The starting design was a nanobody (VHH) modelled against a DUF6922 domain-containing protein from Candidatus Altarchaeales.

Target sequence: MKQRAKGNLPEDFRKYFWDCEFDELIMEKYPKFIAERILCFGNIKEIKWLLTKLNKDMFLKISTTSRRLDERTKNFWKIYFQNE

Starting nanobody: QVQLQESGGGLVQAGGSLRLSCAASGGTISDYPMAWFRQAPGKAREFAAGIRRKDGRTDYEDSVKGRFTISRDNAKNTMYLQMNSLKPEDTAVYYCAAAEGLSLIERIAGGYRIYWGKGTQVTVSS

Co-folded model of the target and the binder:
Amino acid sequence: MKQRAKGNLPEDFRKYFWDCEFDELIMEKYPKFIAERILCFGNIKEIKWLLTKLNKDMFLKISTTSRRLDERTKNFWKIYFQNE
Amino acid sequence: QVQLQESGGGLVQAGGSLRLSCAASGGTISDYPMAWFRQAPGKAREFAAGIRRKDGRTDYEDSVKGRFTISRDNAKNTMYLQMNSLKPEDTAVYYCAAAEGLSLIERIAGGYRIYWGKGTQVTVSS
Repeated sequence: MKQRAKGNLPEDFRKYFWDCEFDELIMEKYPKFIAERILCFGNIKEIKWLLTKLNKDMFLKISTTSRRLDERTKNFWKIYFQNE
Repeated sequence: QVQLQESGGGLVQAGGSLRLSCAASGGTISDYPMAWFRQAPGKAREFAAGIRRKDGRTDYEDSVKGRFTISRDNAKNTMYLQMNSLKPEDTAVYYCAAAEGLSLIERIAGGYRIYWGKGTQVTVSS
């Protein structure tokens, strides 16, 4: 019996995706959408998880350039990566 | 473009109850996934409760689960948040939100928009 593939995000992240089908979210298929949502609404624990799943170059690009993030957030990550 | 207006906030003693309302205009609330967010002083805006467009399934932040109930009345085009057993840590500005009713693929391809109300203050005194 085949099961439909389920999403692979931690269950406690469901609340950040209240507007879509959480059980369809696969980190490897939708990395930009998932990362943007976590950066908008998540806490430090969720962002740390994200860093374990997303390569540094992709995280840098999303966190510093995404239209979904406000300028304060993007500036924080620009400064953060300059000091790493 | 839907417009959202919250009401029902106020000052209440710990253990008390409030019912928040979110009236929508310029759109039909059953077409939108909707949520309540809250923002305490000096903190980021946080998810509190959500209700899905199609099946009406609800989700809650752990700290409010069992005490808060999100609902909607499609005839009145209004979403509600019933808040029971209120605690001082529930003090915040409460915002209602409506997301565009897009499929996951459409959100990823075309982006999405969240419509926000102006907020209503809830203050819970000890």

Numbering is sequential along each chain and follows no antibody scheme. Binder Pro33, Ala35, Phe37, Phe47, Ala99 and Ile114 surrounded Trp18, in a target loop. In the binder's CDR3, Arg107 formed a salt bridge with target Asp19, while Leu104, Ile108 and Tyr112 covered a patch including target Tyr30 and Phe33. Structures and outcomes were computed rather than measured, each effect being inferred from a model's assessment of the predicted interface.

## Step 1: positions 107 and 111

With p.Arg107Tyr + p.Gly111Glu, the binder was expected to bind less tightly than the starting design. No reliable pose emerged. Tyrosine could not reproduce the salt bridge to target Asp19, and glutamate replaced a flexible glycine near target Arg68, but neither could be singled out as the cause.

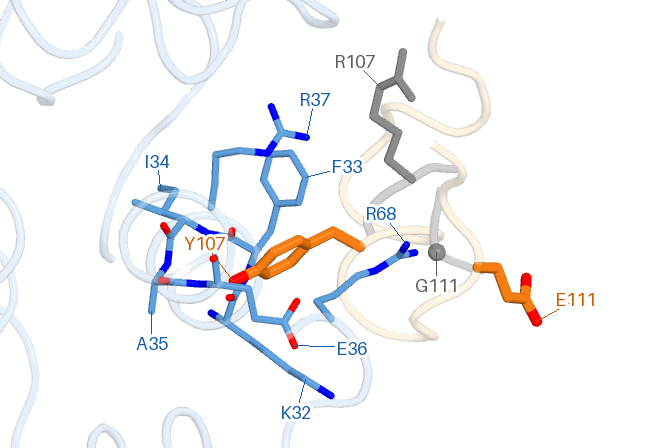
The p.Arg107Tyr + p.Gly111Glu variant laid onto the earlier pose, with old side chains gray, new ones orange and target residues, including Phe33, Arg37 and Arg68, blue. Throughout, dashed lines are the polar contacts of just the one model drawn; the discussion ignores those that don't recur across predictions.

## Step 2: positions 59 and 108

The p.Asp59Tyr + p.Ile108Val variant was predicted to engage the target about as strongly as the incumbent, which was retained. Tyrosine reached target Lys15 as well as Arg14, and the smaller valine still touched target Tyr30 and Phe33. Binder Arg107 approached the like-charged target Arg37, possibly offsetting any gain.

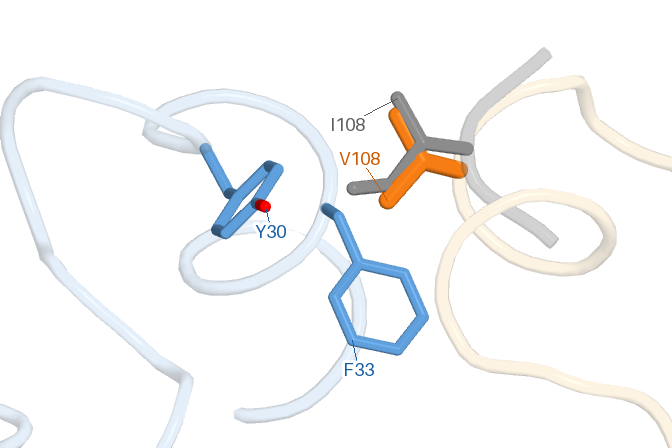
Substitution p.Ile108Val beside target Tyr30 and Phe33.

## Step 3: positions 52 and 98

The sequence containing p.Arg52Ala + p.Ala98Gly was computed to bind more loosely. Its placement was uncertain. Alanine removed the charge that had paired with target Glu21, while glycine, at a position grazing target Trp18, may have loosened the base of CDR3.

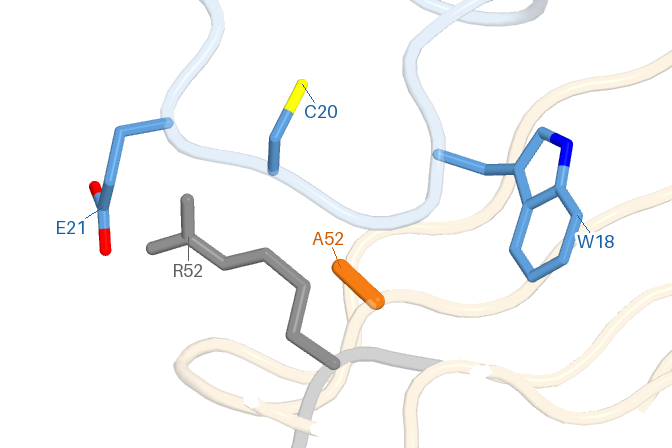
Substitution p.Arg52Ala with target Trp18, Cys20 and Glu21.

## Step 4: positions 33 and 111

With p.Pro33Leu + p.Gly111Arg, binding was expected to be far weaker. The model found no dependable pose. Leucine may have disturbed the compact fit of binder Pro33 against target Trp18 and Asp19, and the added arginine may have repelled target Arg68.

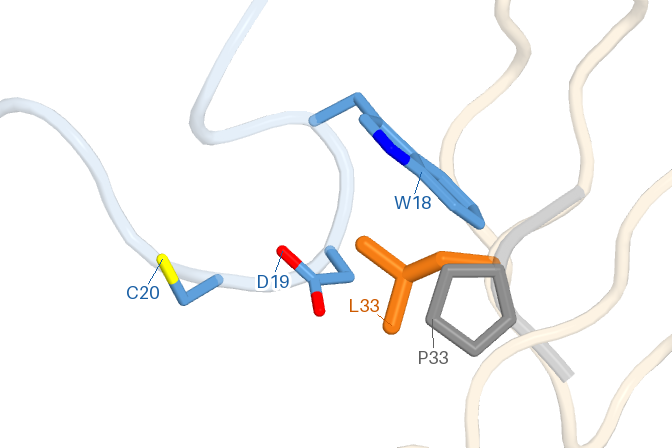
Substitution p.Pro33Leu with target Trp18, Asp19 and Cys20.

## Step 5: positions 99 and 113

The p.Ala99Ile + p.Arg113Tyr variant was predicted to engage far less strongly than the incumbent. It could not be placed reliably. Binder Ala99 had rested against target Trp18 and Asp19, whereas binder Arg113 lacked a stable contact, so crowding by isoleucine was a plausible but unisolated cause.

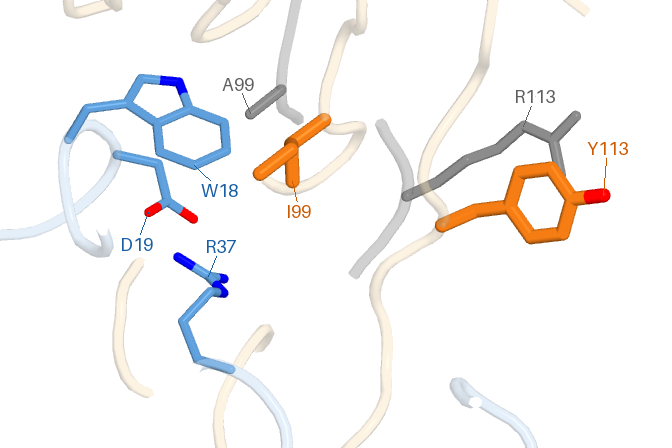
Substitutions p.Ala99Ile + p.Arg113Tyr with target Trp18, Asp19 and Arg37.

## Step 6: positions 33 and 112

The sequence containing p.Pro33Met + p.Tyr112Asp was modelled as binding more loosely. Its pose was unresolved. Methionine put a long, flexible chain where proline had met target Trp18. Aspartate lacked the ring with which binder Tyr112 had covered target Phe33, Arg37 and Arg68.

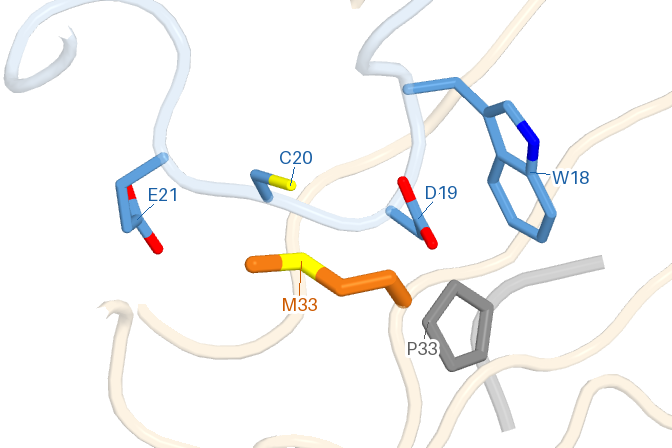
Substitution p.Pro33Met beside target Trp18 through Glu21.

## Step 7: positions 51 and 104

With p.Ile51Pro + p.Leu104Thr, the binder was expected to bind more tightly, and it became the incumbent. Proline met target Trp18, where isoleucine had made no lasting contact. Threonine gave up leucine's contacts with target Glu24, Leu25 and Tyr30, but kept Cys20 and hydrogen-bonded to the Glu21 backbone.

Binder Arg52 lost its salt bridge, and binder Arg57 no longer lay near the like-charged target Arg14. The new packing, the hydrogen bond or reduced repulsion could each have helped.

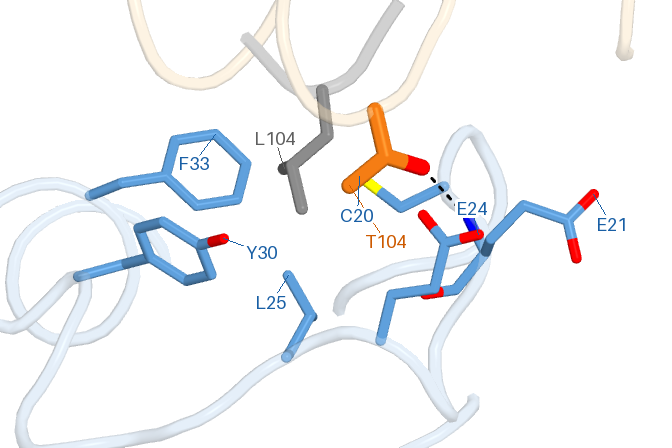
Substitution p.Leu104Thr with target Cys20, Glu21, Glu24, Leu25 and Tyr30.

## Step 8: positions 99 and 102

The p.Ala99Val + p.Leu102Gly variant was predicted to engage more strongly than the incumbent, and replaced it. Valine kept the contacts with target Trp18 and Asp19, although binder Pro33, Phe47 and Ala97 lost theirs with that tryptophan. Neither residue at binder position 102 touched the target consistently. Valine may have filled a space too small for isoleucine, but the contacts alone did not explain the gain.

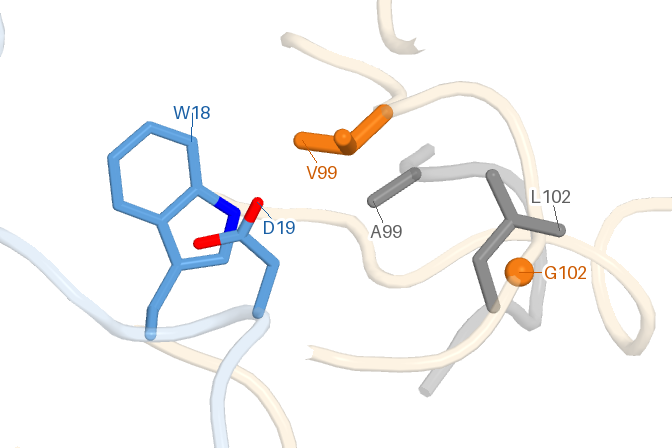
Substitutions p.Ala99Val + p.Leu102Gly with target Trp18 and Asp19.

## Step 9: positions 34 and 107

The sequence containing p.Met34Ile + p.Arg107Asn was computed to bind far more tightly and was carried forward. Binder residue 34 still only grazed target Trp18, and asparagine gave up all of arginine's contacts with target Asp19, including the salt bridge.

The pose shifted, and the backbones of binder Pro33 and Arg45 gained hydrogen bonds to target Trp18 and Asn43, respectively. The benefit probably came from this reseating, though neither substitution was tested alone.

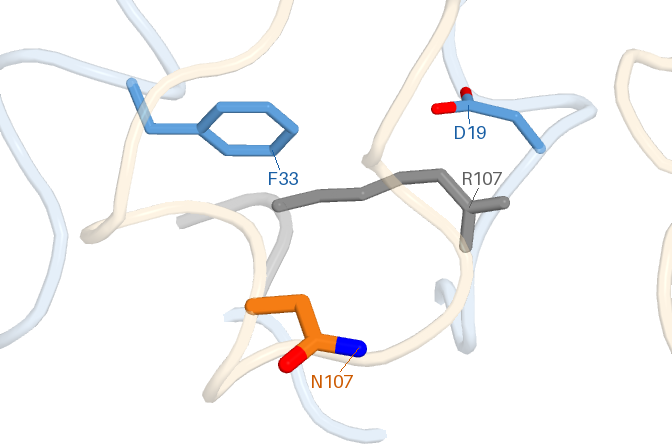
Substitution p.Arg107Asn with target Asp19 and Phe33.

## Step 10: positions 35 and 112

With p.Ala35Leu + p.Tyr112Ser, the binder was expected to bind far less tightly. No trustworthy pose was obtained. Leucine may have crowded target Trp18, while serine was probably too short to replace tyrosine, which by then lay against target Phe33, Glu36 and Arg68 and hydrogen-bonded to Glu36.

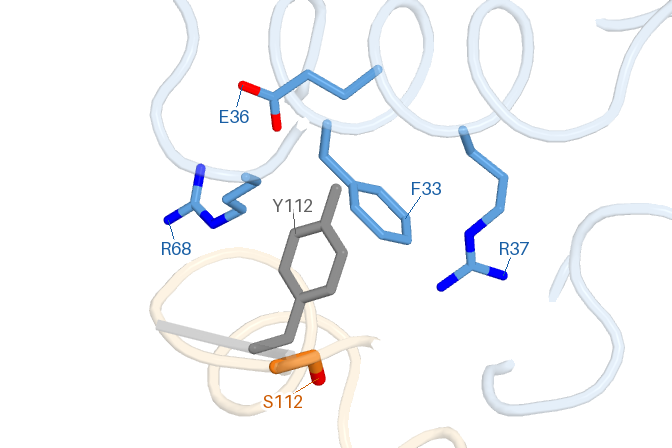
Substitution p.Tyr112Ser with target Phe33, Glu36, Arg37 and Arg68.

## Step 11: positions 51 and 103

The p.Pro51Leu + p.Ser103Asp variant was predicted to engage far less strongly than the incumbent. Leucine only brushed target Trp18, and the backbone hydrogen bonds of binder Pro33 and Arg45 disappeared. New contacts, including a main-chain hydrogen bond between binder Asp103 and target Asp19, apparently did not compensate.

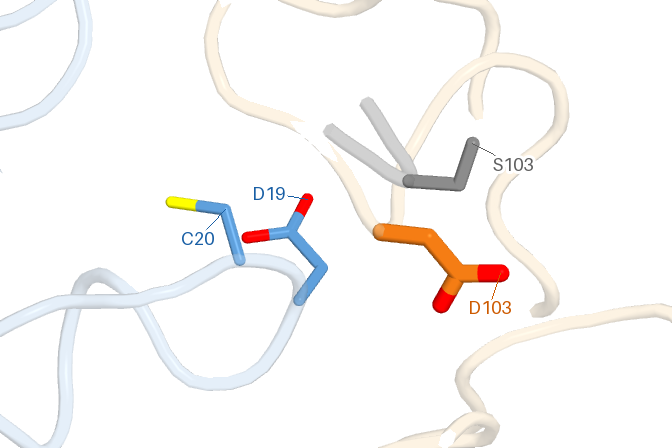
Substitution p.Ser103Asp with target Asp19 and Cys20.

## Step 12: positions 55 and 102

The sequence containing p.Asp55Asn + p.Gly102Ala had essentially unchanged predicted affinity, so the incumbent stayed. Binder residue 55 remained without a stable contact. Alanine reached target Phe33, perhaps balancing contacts lost elsewhere with target Lys15, Leu25 and Asn43.

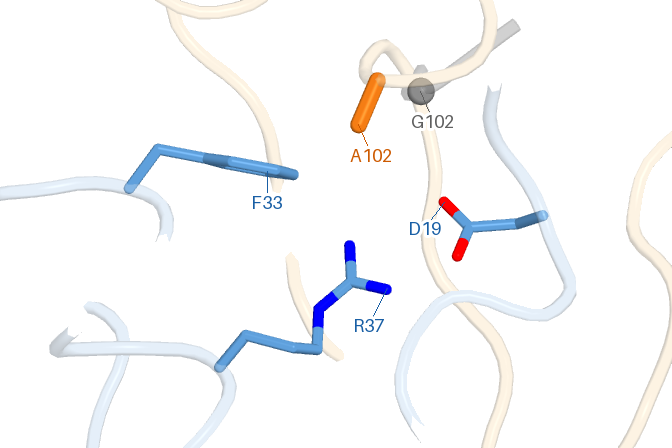
Substitution p.Gly102Ala with target Asp19, Phe33 and Arg37.

## Step 13: positions 51 and 97

With p.Pro51Ala + p.Ala97Gly, binding was expected to be far weaker. Binder Ala51 scarcely reached target Trp18, and glycine removed the methyl group that had touched target Trp18 and Phe41. The pose shifted and binder Pro33 and Arg45 lost their backbone hydrogen bonds, suggesting that close packing around the tryptophan had supported the arrangement.

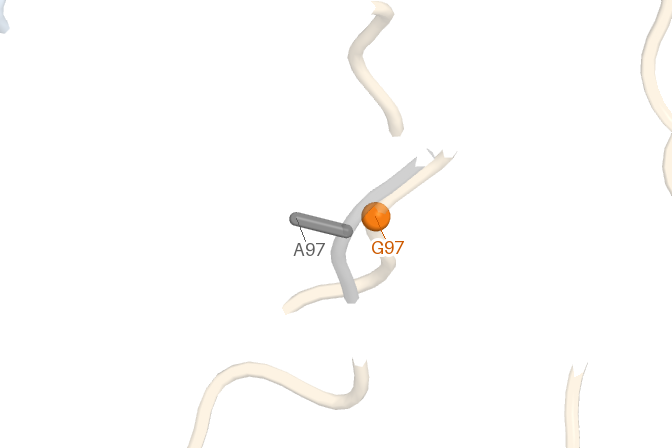
Substitution p.Ala97Gly, with the old binder laid onto the new pose and no target residue near enough to draw.

## Step 14: positions 105 and 112

The p.Ile105Val + p.Tyr112Lys variant was predicted to engage less strongly than the incumbent. Valine kept target Tyr30 but exchanged Leu25 for Glu24. Lysine retained target Phe33 and formed a salt bridge with target Asp19, while losing tyrosine's contacts with target Glu36 and Arg68. The charge pair may have been a poor trade for the ring's broader reach.

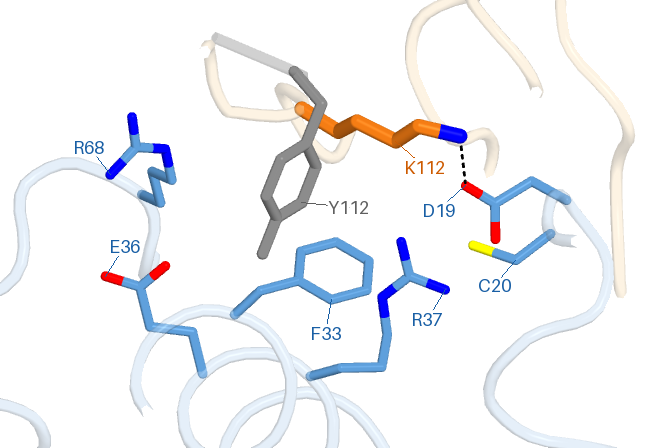
Substitution p.Tyr112Lys with target Asp19, Phe33, Glu36 and Arg68.

## Step 15: positions 51 and 57

The sequence containing p.Pro51Ser + p.Arg57Ser was modelled as binding far more loosely. Binder residue 57 had no consistent contact before or after, while binder Ser51 only skimmed target Trp18. The pose shifted and binder Pro33 and Arg45 again lost their backbone hydrogen bonds, making removal of proline the likelier cause.

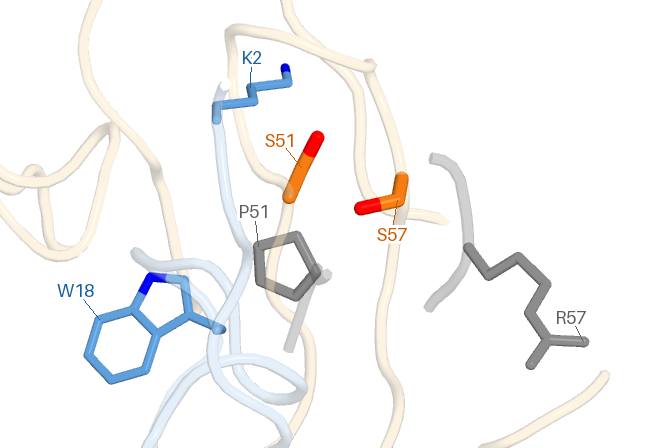
Substitutions p.Pro51Ser + p.Arg57Ser with target Lys2 and Trp18.

## Step 16: positions 99 and 112

With p.Val99Lys + p.Tyr112Leu, the binder was expected to bind far less tightly. Its placement was unreliable. Binder Val99 had nestled among target Trp18, Asp19, Arg37 and Phe41, where a long, charged lysine probably fitted poorly. Leucine also lacked the hydroxyl that had bonded to target Glu36.

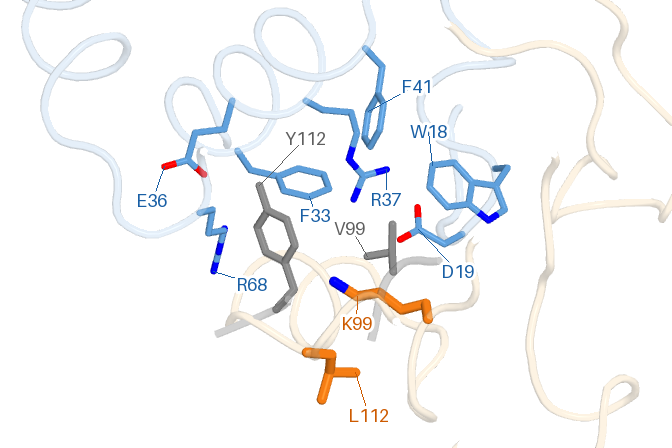
Substitutions p.Val99Lys + p.Tyr112Leu with target Trp18, Phe33, Glu36, Arg37 and Phe41.

## Step 17: positions 111 and 112

The p.Gly111Leu + p.Tyr112Leu variant was predicted to engage less strongly than the incumbent. Binder residue 111 still only grazed target Arg68. Binder Leu112 kept the backbone hydrogen bond to that arginine but lost tyrosine's packing and its bond to target Glu36. The milder loss than in step 16 suggested that binder Lys99 had added a penalty there.

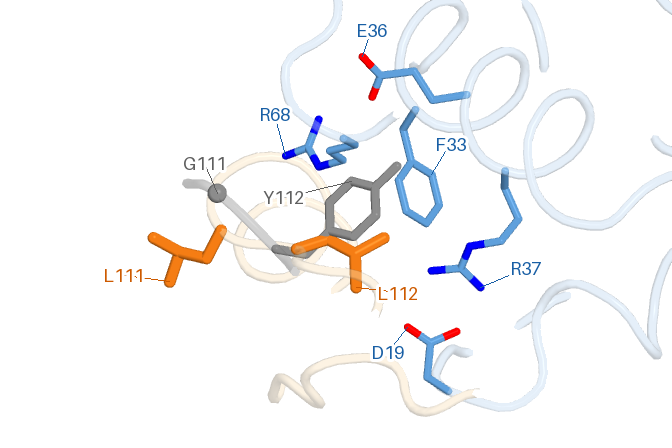
Substitutions p.Gly111Leu + p.Tyr112Leu with target Phe33, Glu36 and Arg68.

## Final design and target preferences

The best design arose in step 9 and carried p.Met34Ile + p.Ile51Pro + p.Ala99Val + p.Leu102Gly + p.Leu104Thr + p.Arg107Asn. It was predicted to bind far more tightly than the starting nanobody, through a confidently modelled interface.

Final sequence: QVQLQESGGGLVQAGGSLRLSCAASGGTISDYPIAWFRQAPGKAREFAAGPRRKDGRTDYEDSVKGRFTISRDNAKNTMYLQMNSLKPEDTAVYYCAAVEGGSTIENIAGGYRIYWGKGTQVTVSS

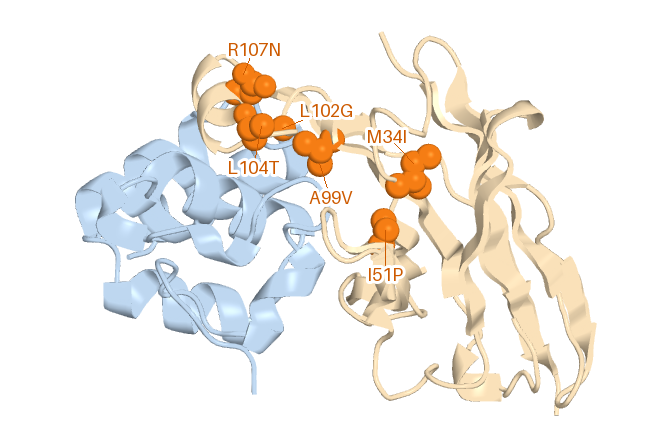
The final complex, with the target pale blue, the binder pale orange and side chains differing from the start as orange spheres.

The predictions favored a snug, nonpolar enclosure of target Trp18 and Phe41, built from compact binder residues (Pro33, Ala35, Pro51, Ala97 and Val99) together with Phe37, Ile114 and Trp116. They also favored tyrosine at binder position 112, offering a ring to target Phe33 and Arg68 and a hydroxyl to target Glu36. Hydrophobic binder Ile105 and Ile108 covered target Leu25, Tyr30 and Phe33. Backbone hydrogen bonds from binder Pro33, Arg45 and Arg53, and a salt bridge from binder Glu61 to target Lys15, added polar support, whereas a salt bridge to target Asp19 was dispensable.

The predictions disfavored variants that replaced binder Pro33, Pro51 or Tyr112, enlarged Ala35, trimmed Ala97 or went beyond valine's size at position 99. Because substitutions always came in pairs, these preferences remained inferences, best supported at positions 51 and 112, where several different replacements all accompanied weaker predicted binding.